# Fitting a minibinder to a DinB superfamily protein

The most distinctive residue at this site on the target, a DinB superfamily protein, is an arginine that sits on a helix beside a largely hydrophobic surface. A 90-residue minibinder covers the area with its third and fourth helices and a C-terminal loop. Nothing here is measured: structures and outcomes alike are computed predictions.

Target sequence: MITPVLITLFERDLNKLTEEISQYPDDSSLWVVKDGIKNSGGNLCLHLTGNLQHFIGAVLGESGYIRNREAEFNLKNIGKHKLLNEIENTKVAVKDALEQTSKKELEKNYPLPINGETVTTEFYLLSLLAHLSYHTGQINYHRRLLGFPQEQEQEQAKAK

Starting binder: SKEDEEVEEALEELLELLKNGEYTDEDLEEIAELAKKTGNIEAVYEFAEALADAIEEDPEVSDIAADVLMSLIDMLVMLKSGGNFDFDSF

Predicted structure:
């Protein structure tokens, strides 16, 4: 019963992620790190798509996806189009895995320990959904902070 | 306590509105607020399930309904983890 709503919520939040990535002014803006920002919007996008393709797509859906978490935070200068395509791959992987996950499987323990603890598959899916929303909010602020300095630079350039 | 009983009565009335499909956006906002006050994981879970069922039966789900359900889910994650869930470890 809750599985169809989980699919809907993941699709809704992944669509929000698509919207946030699309709104960056250019490819290079995705990768800027400054003024106390720990992770760029581009790296957070790679992280979210790698995380969901692994923990949902590979672990629950047996997609064959192989995660490289280190690369999610170390890659730079990936084009916006590639990030948007990776989000689409993630939507497909999440939907396919959850459509084949029964209510009985949701009530069982997730196959991997999480932070050294055993949790149900349902609870971990709720945690992954919260994680997606959490980082999408960080991407929103990363994008908006970049827009603020660009507006000030435009005004200074006009005064010259 | 009397305050706890009043909160529980309000929650039960809101739960019936969800099950009957007779809720308003204001009712949904009240659910989110009362869930924060109670800190009762079982009550939050009951509301999340009822709201999820209402959304599933209504193909024209409002953004407010989905946002409130996300808020309840966030509360469940925090309450069940005891506040120790580390998103940076994902």

Each replacement is made in the binder and judged against the incumbent, meaning the best design so far.

## 1. Aspartate 63 to phenylalanine

Binder Asp63, on helix 4, forms a salt bridge with target Arg12. The predicted verdict on phenylalanine here is detrimental, so aspartate stays.

Phe63 only grazes the arginine, and a new contact between binder Tyr45 and target Ile2 does not compensate. The likely cost is the charge pairing, which a neutral ring cannot supply.

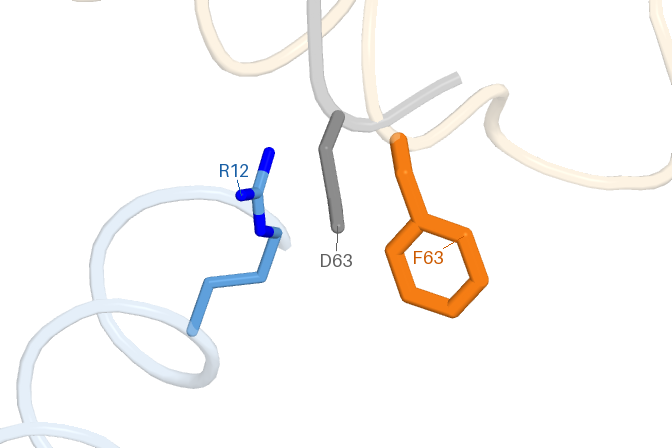
Aspartate 63 to phenylalanine beside target Arg12, with the old side chain gray, the new one orange and the target blue. Throughout, dashed lines are the polar contacts of just the one model drawn; the text follows the consensus of the predictions, so the two can differ.

## 2. Valine 77 to tyrosine

Binder Val77, further along helix 4, rests against target Leu126. If you make it tyrosine, predicted binding goes down sharply, and the incumbent stands.

The variant has no reliable modelled pose, so its contacts cannot be read. A long ring with a polar tip may simply be too much for the space valine occupies.

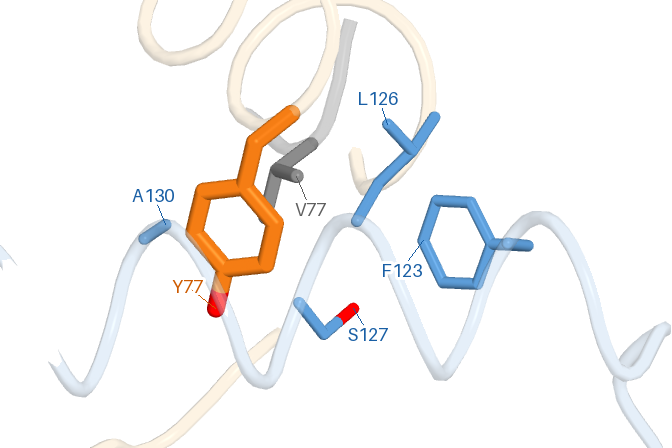
Valine 77 to tyrosine, with target Phe123, Leu126, Ser127 and Ala130.

## 3. Valine 77 to isoleucine

Isoleucine adds one carbon to the same valine over target Leu126. Honestly, this mutant looks like a wash in the prediction, and valine is kept.

Ile77 lies against target Phe123 and Ser127. Binder Tyr45 and Ala52 pick up target Ile2, and binder Ile55 reaches target Val5, while binder Met70 loses target Leu9. The interface seems to absorb a slightly larger aliphatic group by rearranging, without net benefit.

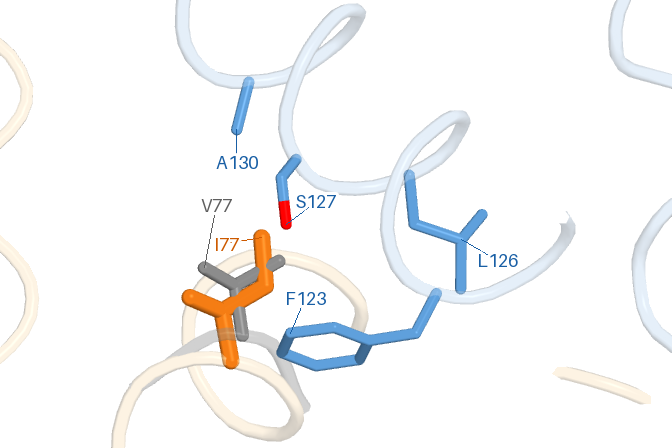
Valine 77 to isoleucine, with target Phe123, Leu126, Ser127 and Ala130.

## 4. Leucine 69 to glutamate

Binder Leu69, on helix 4, makes a hydrophobic contact with target Leu9. Under the glutamate variant, interaction with the target is predicted to be strongly disfavoured. Leucine stays.

No dependable pose emerges. Burying a carboxylate against hydrocarbon strips away its water and offers nothing in return, which is the probable trouble.

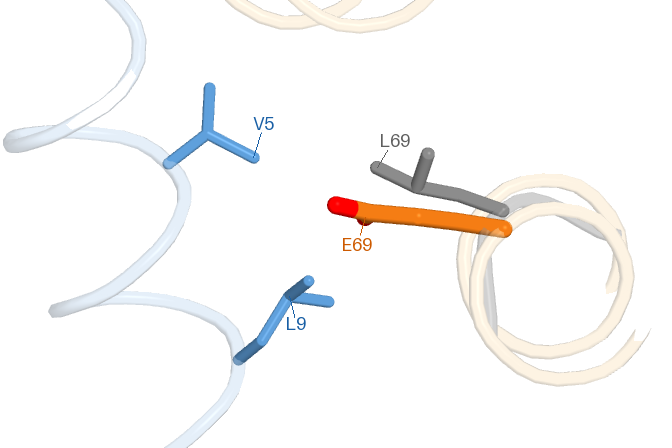
Leucine 69 to glutamate, overlaid on the incumbent's pose, with target Val5 and Leu9.

## 5. Aspartate 67 to asparagine

Binder Asp67, a helical turn from Asp63, also forms a salt bridge with target Arg12. Asparagine keeps the shape and removes the charge. The computed verdict is inconsequential, and the incumbent keeps aspartate.

Asn67 hydrogen bonds to the same arginine. A neutral polar partner appears sufficient here, perhaps because binder Asp63 still supplies a negative charge nearby.

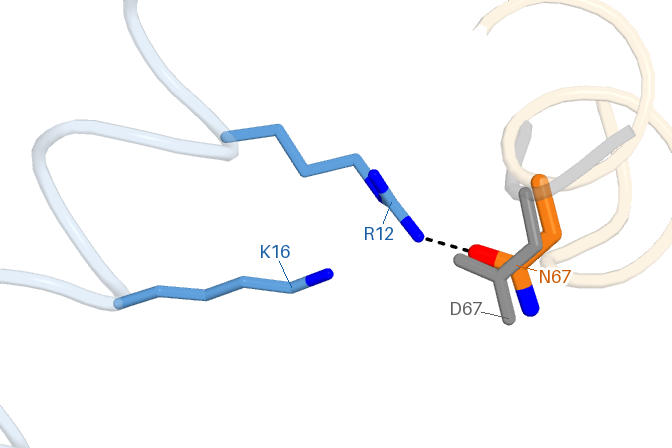
Aspartate 67 to asparagine, with target Arg12 and Lys16.

## 6. Phenylalanine 90 to arginine

Phe90 ends the binder's loop, nestling among target Tyr124, Ser127, Leu128 and His131, with backbone hydrogen bonds to target Arg67 and Arg69. If you make it arginine, predicted binding stays put, so the replacement is not carried forward.

Arg90 retains the backbone bond to target Arg69 and the contact with His131, and hydrogen bonds to target Asn115 and Tyr124. These new polar interactions plausibly offset the lost packing and backbone bond.

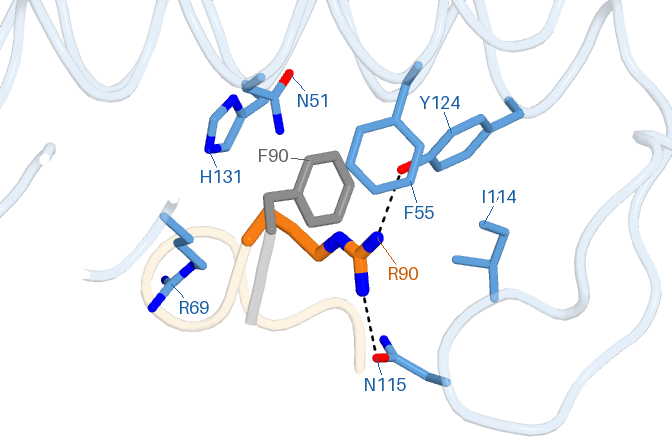
Phenylalanine 90 to arginine, with target Asn51, Phe55, Arg69, Ile114, Asn115, Tyr124 and His131.

## 7. Alanine 52 to histidine

Binder Ala52, on helix 3, sits against target Val5. Honestly, the histidine mutant looks like a big step backward in the prediction, and alanine remains.

The binder cannot be placed on the target with any certainty. Alanine often marks a close approach between helices, and a bulky, polar imidazole probably does not fit this one.

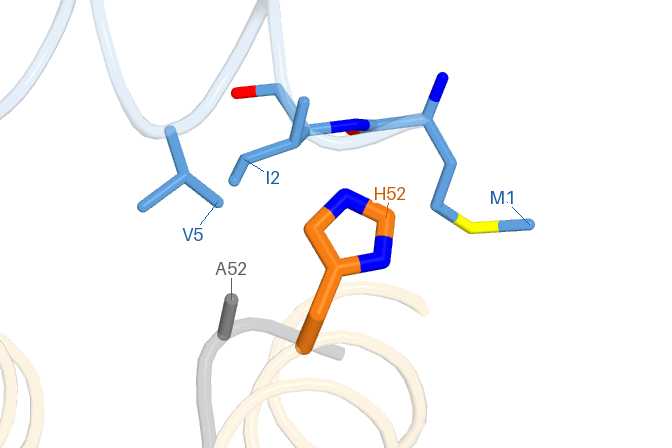
Alanine 52 to histidine, overlaid on the incumbent's pose, with target Met1, Ile2 and Val5.

## 8. Alanine 52 to valine

Valine puts a branched, nonpolar group where that alanine meets target Val5. Under this variant, the modelled interaction is disfavoured, and the incumbent is unchanged.

Val52 still touches target Val5, and binder Glu56 gains a contact with target Met1. The contacts alone do not explain the drop. Crowding is a reasonable guess, and valine's weaker preference for helices may add to it.

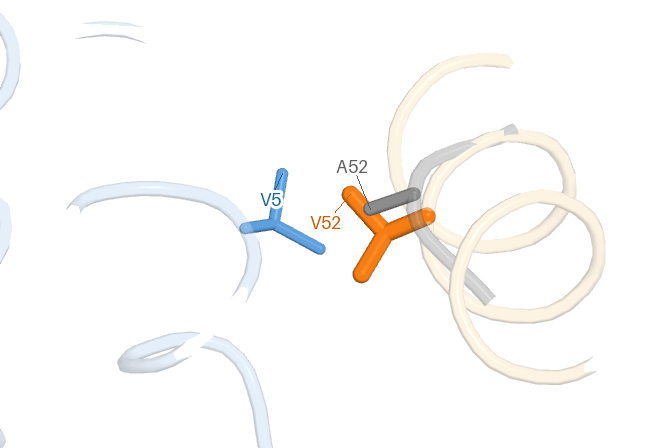
Alanine 52 to valine, with target Val5.

## 9. Leucine 69 to phenylalanine

This replacement swaps the binder leucine facing target Leu9 for an aromatic ring. The predicted verdict is detrimental, so leucine is retained.

Phe69 touches target Val5 as well as Leu9, and binder Ile55 also reaches that valine. However, binder Met70 comes off target Leu9, and binder Val77 comes off target Leu126. The ring seems to make room for itself at the expense of packing along helix 4.

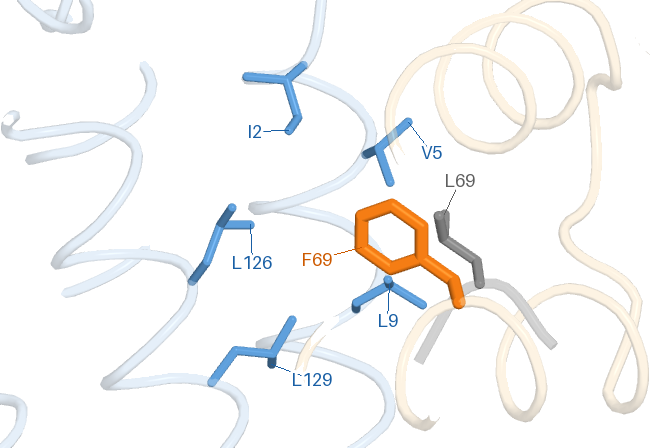
Leucine 69 to phenylalanine, with target Ile2, Val5, Leu9, Leu126 and Leu129.

## 10. Leucine 69 to tryptophan

Here the same leucine on target Leu9 becomes tryptophan, the largest side chain. If you make this replacement, predicted binding falls steeply, and the incumbent holds.

There is no trustworthy pose to inspect. Taken with glutamate and phenylalanine, the result suggests that this position needs both a nonpolar side chain and roughly leucine's dimensions.

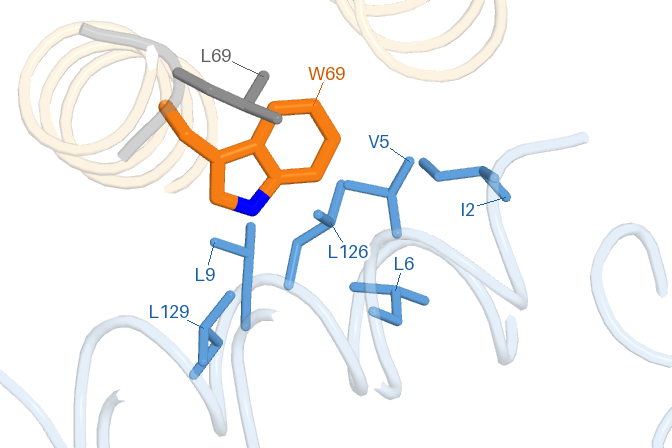
Leucine 69 to tryptophan, with target Ile2, Val5, Leu6, Leu9, Leu126 and Leu129.

## 11. Aspartate 74 to phenylalanine

Binder Asp74, on helix 4, only brushes target Ala130. Honestly, the phenylalanine mutant looks like an improvement in the prediction, and it becomes the incumbent.

Phe74 settles onto target Ala130. Binder Phe90 gains target Ile114 but loses its backbone bond to target Arg67, and binder Val77 loses target Leu126. The small alanine probably leaves room for a ring, which covers its nonpolar surface better than a carboxylate can.

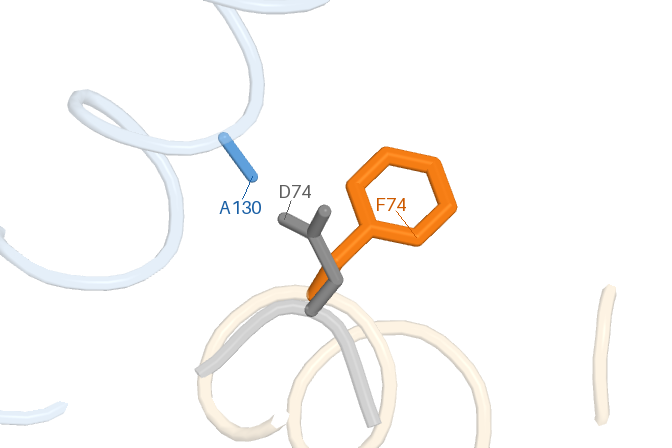
Aspartate 74 to phenylalanine, with target Ala130.

## 12. Leucine 76 to tyrosine

Binder Leu76, also on helix 4, scarcely reaches target Phe123 and Leu126. Under the tyrosine variant, interaction is predicted to be favoured, so the new incumbent carries both Phe74 and Tyr76.

Tyr76 makes proper contact with both target residues. Binder Val77 regains target Leu126, and binder Tyr45 now leans on target Glu122. The longer side chain likely closes a gap that leucine leaves open.

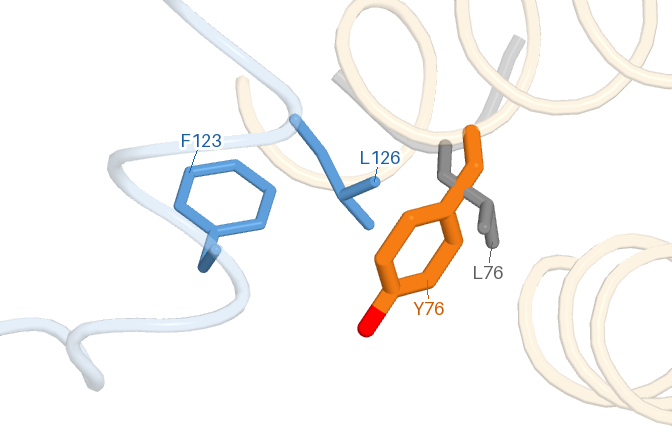
Leucine 76 to tyrosine, with target Phe123 and Leu126.

## 13. Alanine 52 to leucine

In this incumbent, binder Ala52 touches target Met1 as well as Val5. The computed verdict on leucine is strongly detrimental, and alanine stays.

Leu52 keeps only target Val5. Binder Tyr45 loses its hydrogen bond to target Glu122, and binder Ile73 loses target Met1. Leucine is both nonpolar and comfortable in helices, so excess size is the explanation that best fits histidine, valine and leucine together.

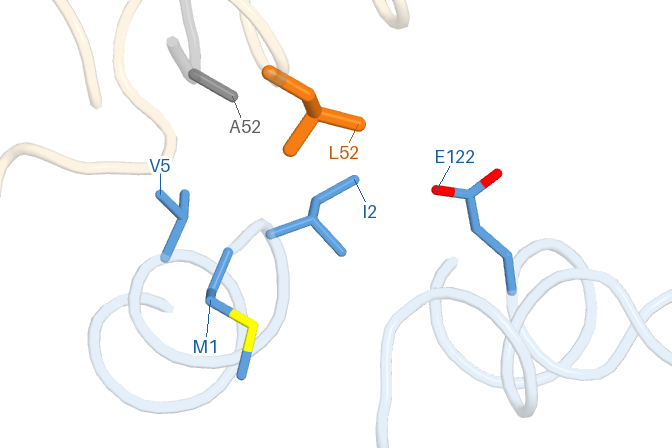
Alanine 52 to leucine, with target Met1, Ile2, Val5 and Glu122.

## 14. Phenylalanine 87 to leucine

Phe87, in the binder's loop, lies across target Ala130, His131 and Tyr134, with a backbone hydrogen bond to that histidine. If you make it leucine, expected binding hardly moves, and phenylalanine is kept.

Leu87 merely skims target Arg69 and Asn115, and binder Phe85 loses target Ile114. The contacts do not explain why so much change costs so little, though the loop may be flexible enough to settle in several ways.

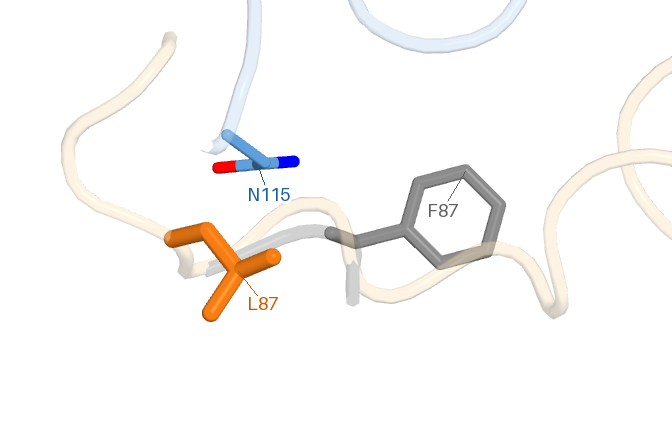
Phenylalanine 87 to leucine, with the old binder overlaid on the new pose beside target Asn115.

## 15. Aspartate 67 to tyrosine

Binder Asp67 now forms salt bridges with target Arg12 and Lys16. Honestly, the tyrosine mutant looks like a major step backward in predicted binding, and it is dropped.

Tyr67 finds no stable partner. Binder Tyr45 gains target Leu126 and a hydrogen bond to the backbone of target Met1, while binder Glu56 shifts from target Ile2 to Val5. Binder Met70 and Val77 lose target Leu9 and Ala130, respectively. Since asparagine is tolerated in the starting design, the likely problem is losing a compact polar partner for the arginine, more than losing charge.

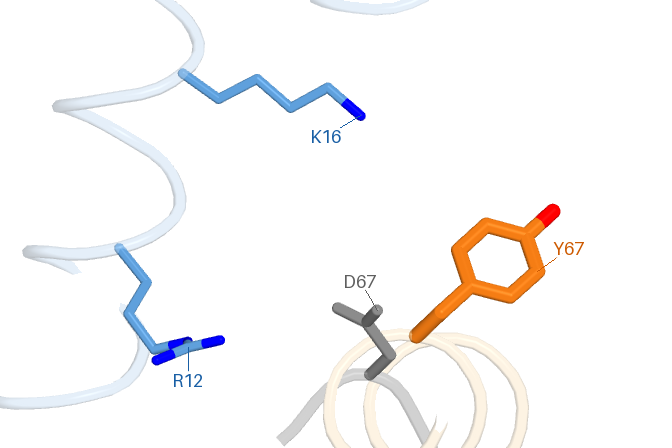
Aspartate 67 to tyrosine, with target Arg12 and Lys16.

## 16. Lysine 80 to serine

Binder Lys80, late in helix 4, lies against target Phe123. Under the serine variant, interaction is predicted to be essentially unaffected, and lysine remains.

Ser80 still touches the same ring, which suggests that neither lysine's length nor its charge matters much here.

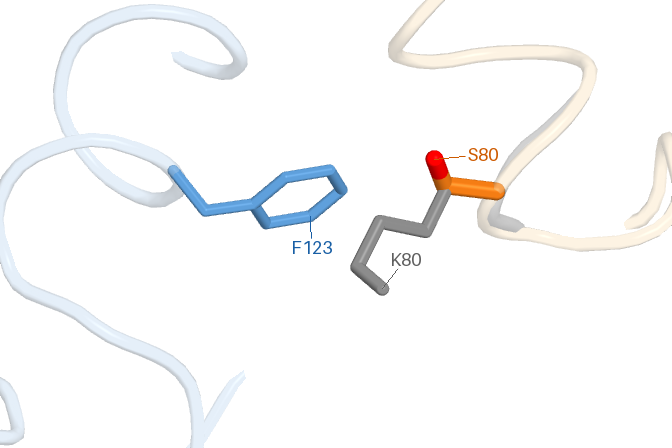
Lysine 80 to serine, with target Phe123.

## The resulting design

The best design combines aspartate 74 to phenylalanine with leucine 76 to tyrosine. It is predicted to be far better than the starting binder, and its interface is modelled with confidence.

Final binder: SKEDEEVEEALEELLELLKNGEYTDEDLEEIAELAKKTGNIEAVYEFAEALADAIEEDPEVSDIAADVLMSLIFMYVMLKSGGNFDFDSF

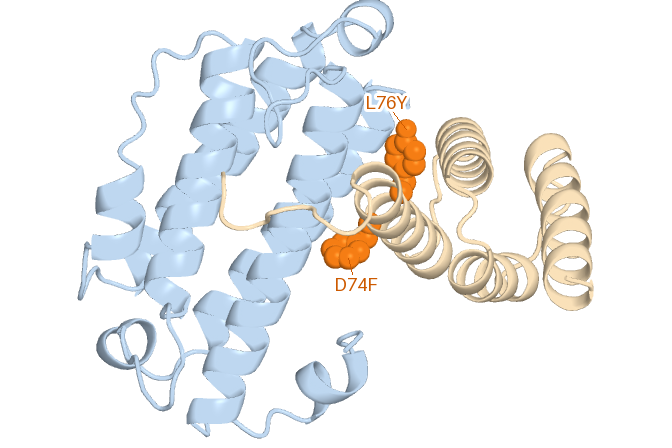
The whole final complex, with the target pale blue, the binder pale orange and the changed side chains, Phe74 and Tyr76, as orange spheres.

## What this target wants from a binder

The predictions favour a hydrophobic face on helix 4, with binder Leu69, Met70, Ile73 and Val77 covering the surface around target Leu9, Leu126 and Leu129. Aromatic rings help at binder positions 74 and 76, where the original residues hardly reach target Ala130, Phe123 and Leu126. Where the helices already fit, the predictions favour modest sizes: alanine at binder position 52, leucine at 69, and valine or isoleucine at 77.

Opposite target Arg12 and Lys16, they favour compact polar groups, with aspartate at binder position 63 and aspartate or asparagine at 67. Binder positions 80, 87 and 90 look more forgiving, although each is tested with only one replacement.

For predicted binding, avoid enlarging binder Ala52, putting glutamate or an aromatic ring at 69, placing tyrosine at 77, or trading either aspartate facing the target's arginine for an aromatic residue.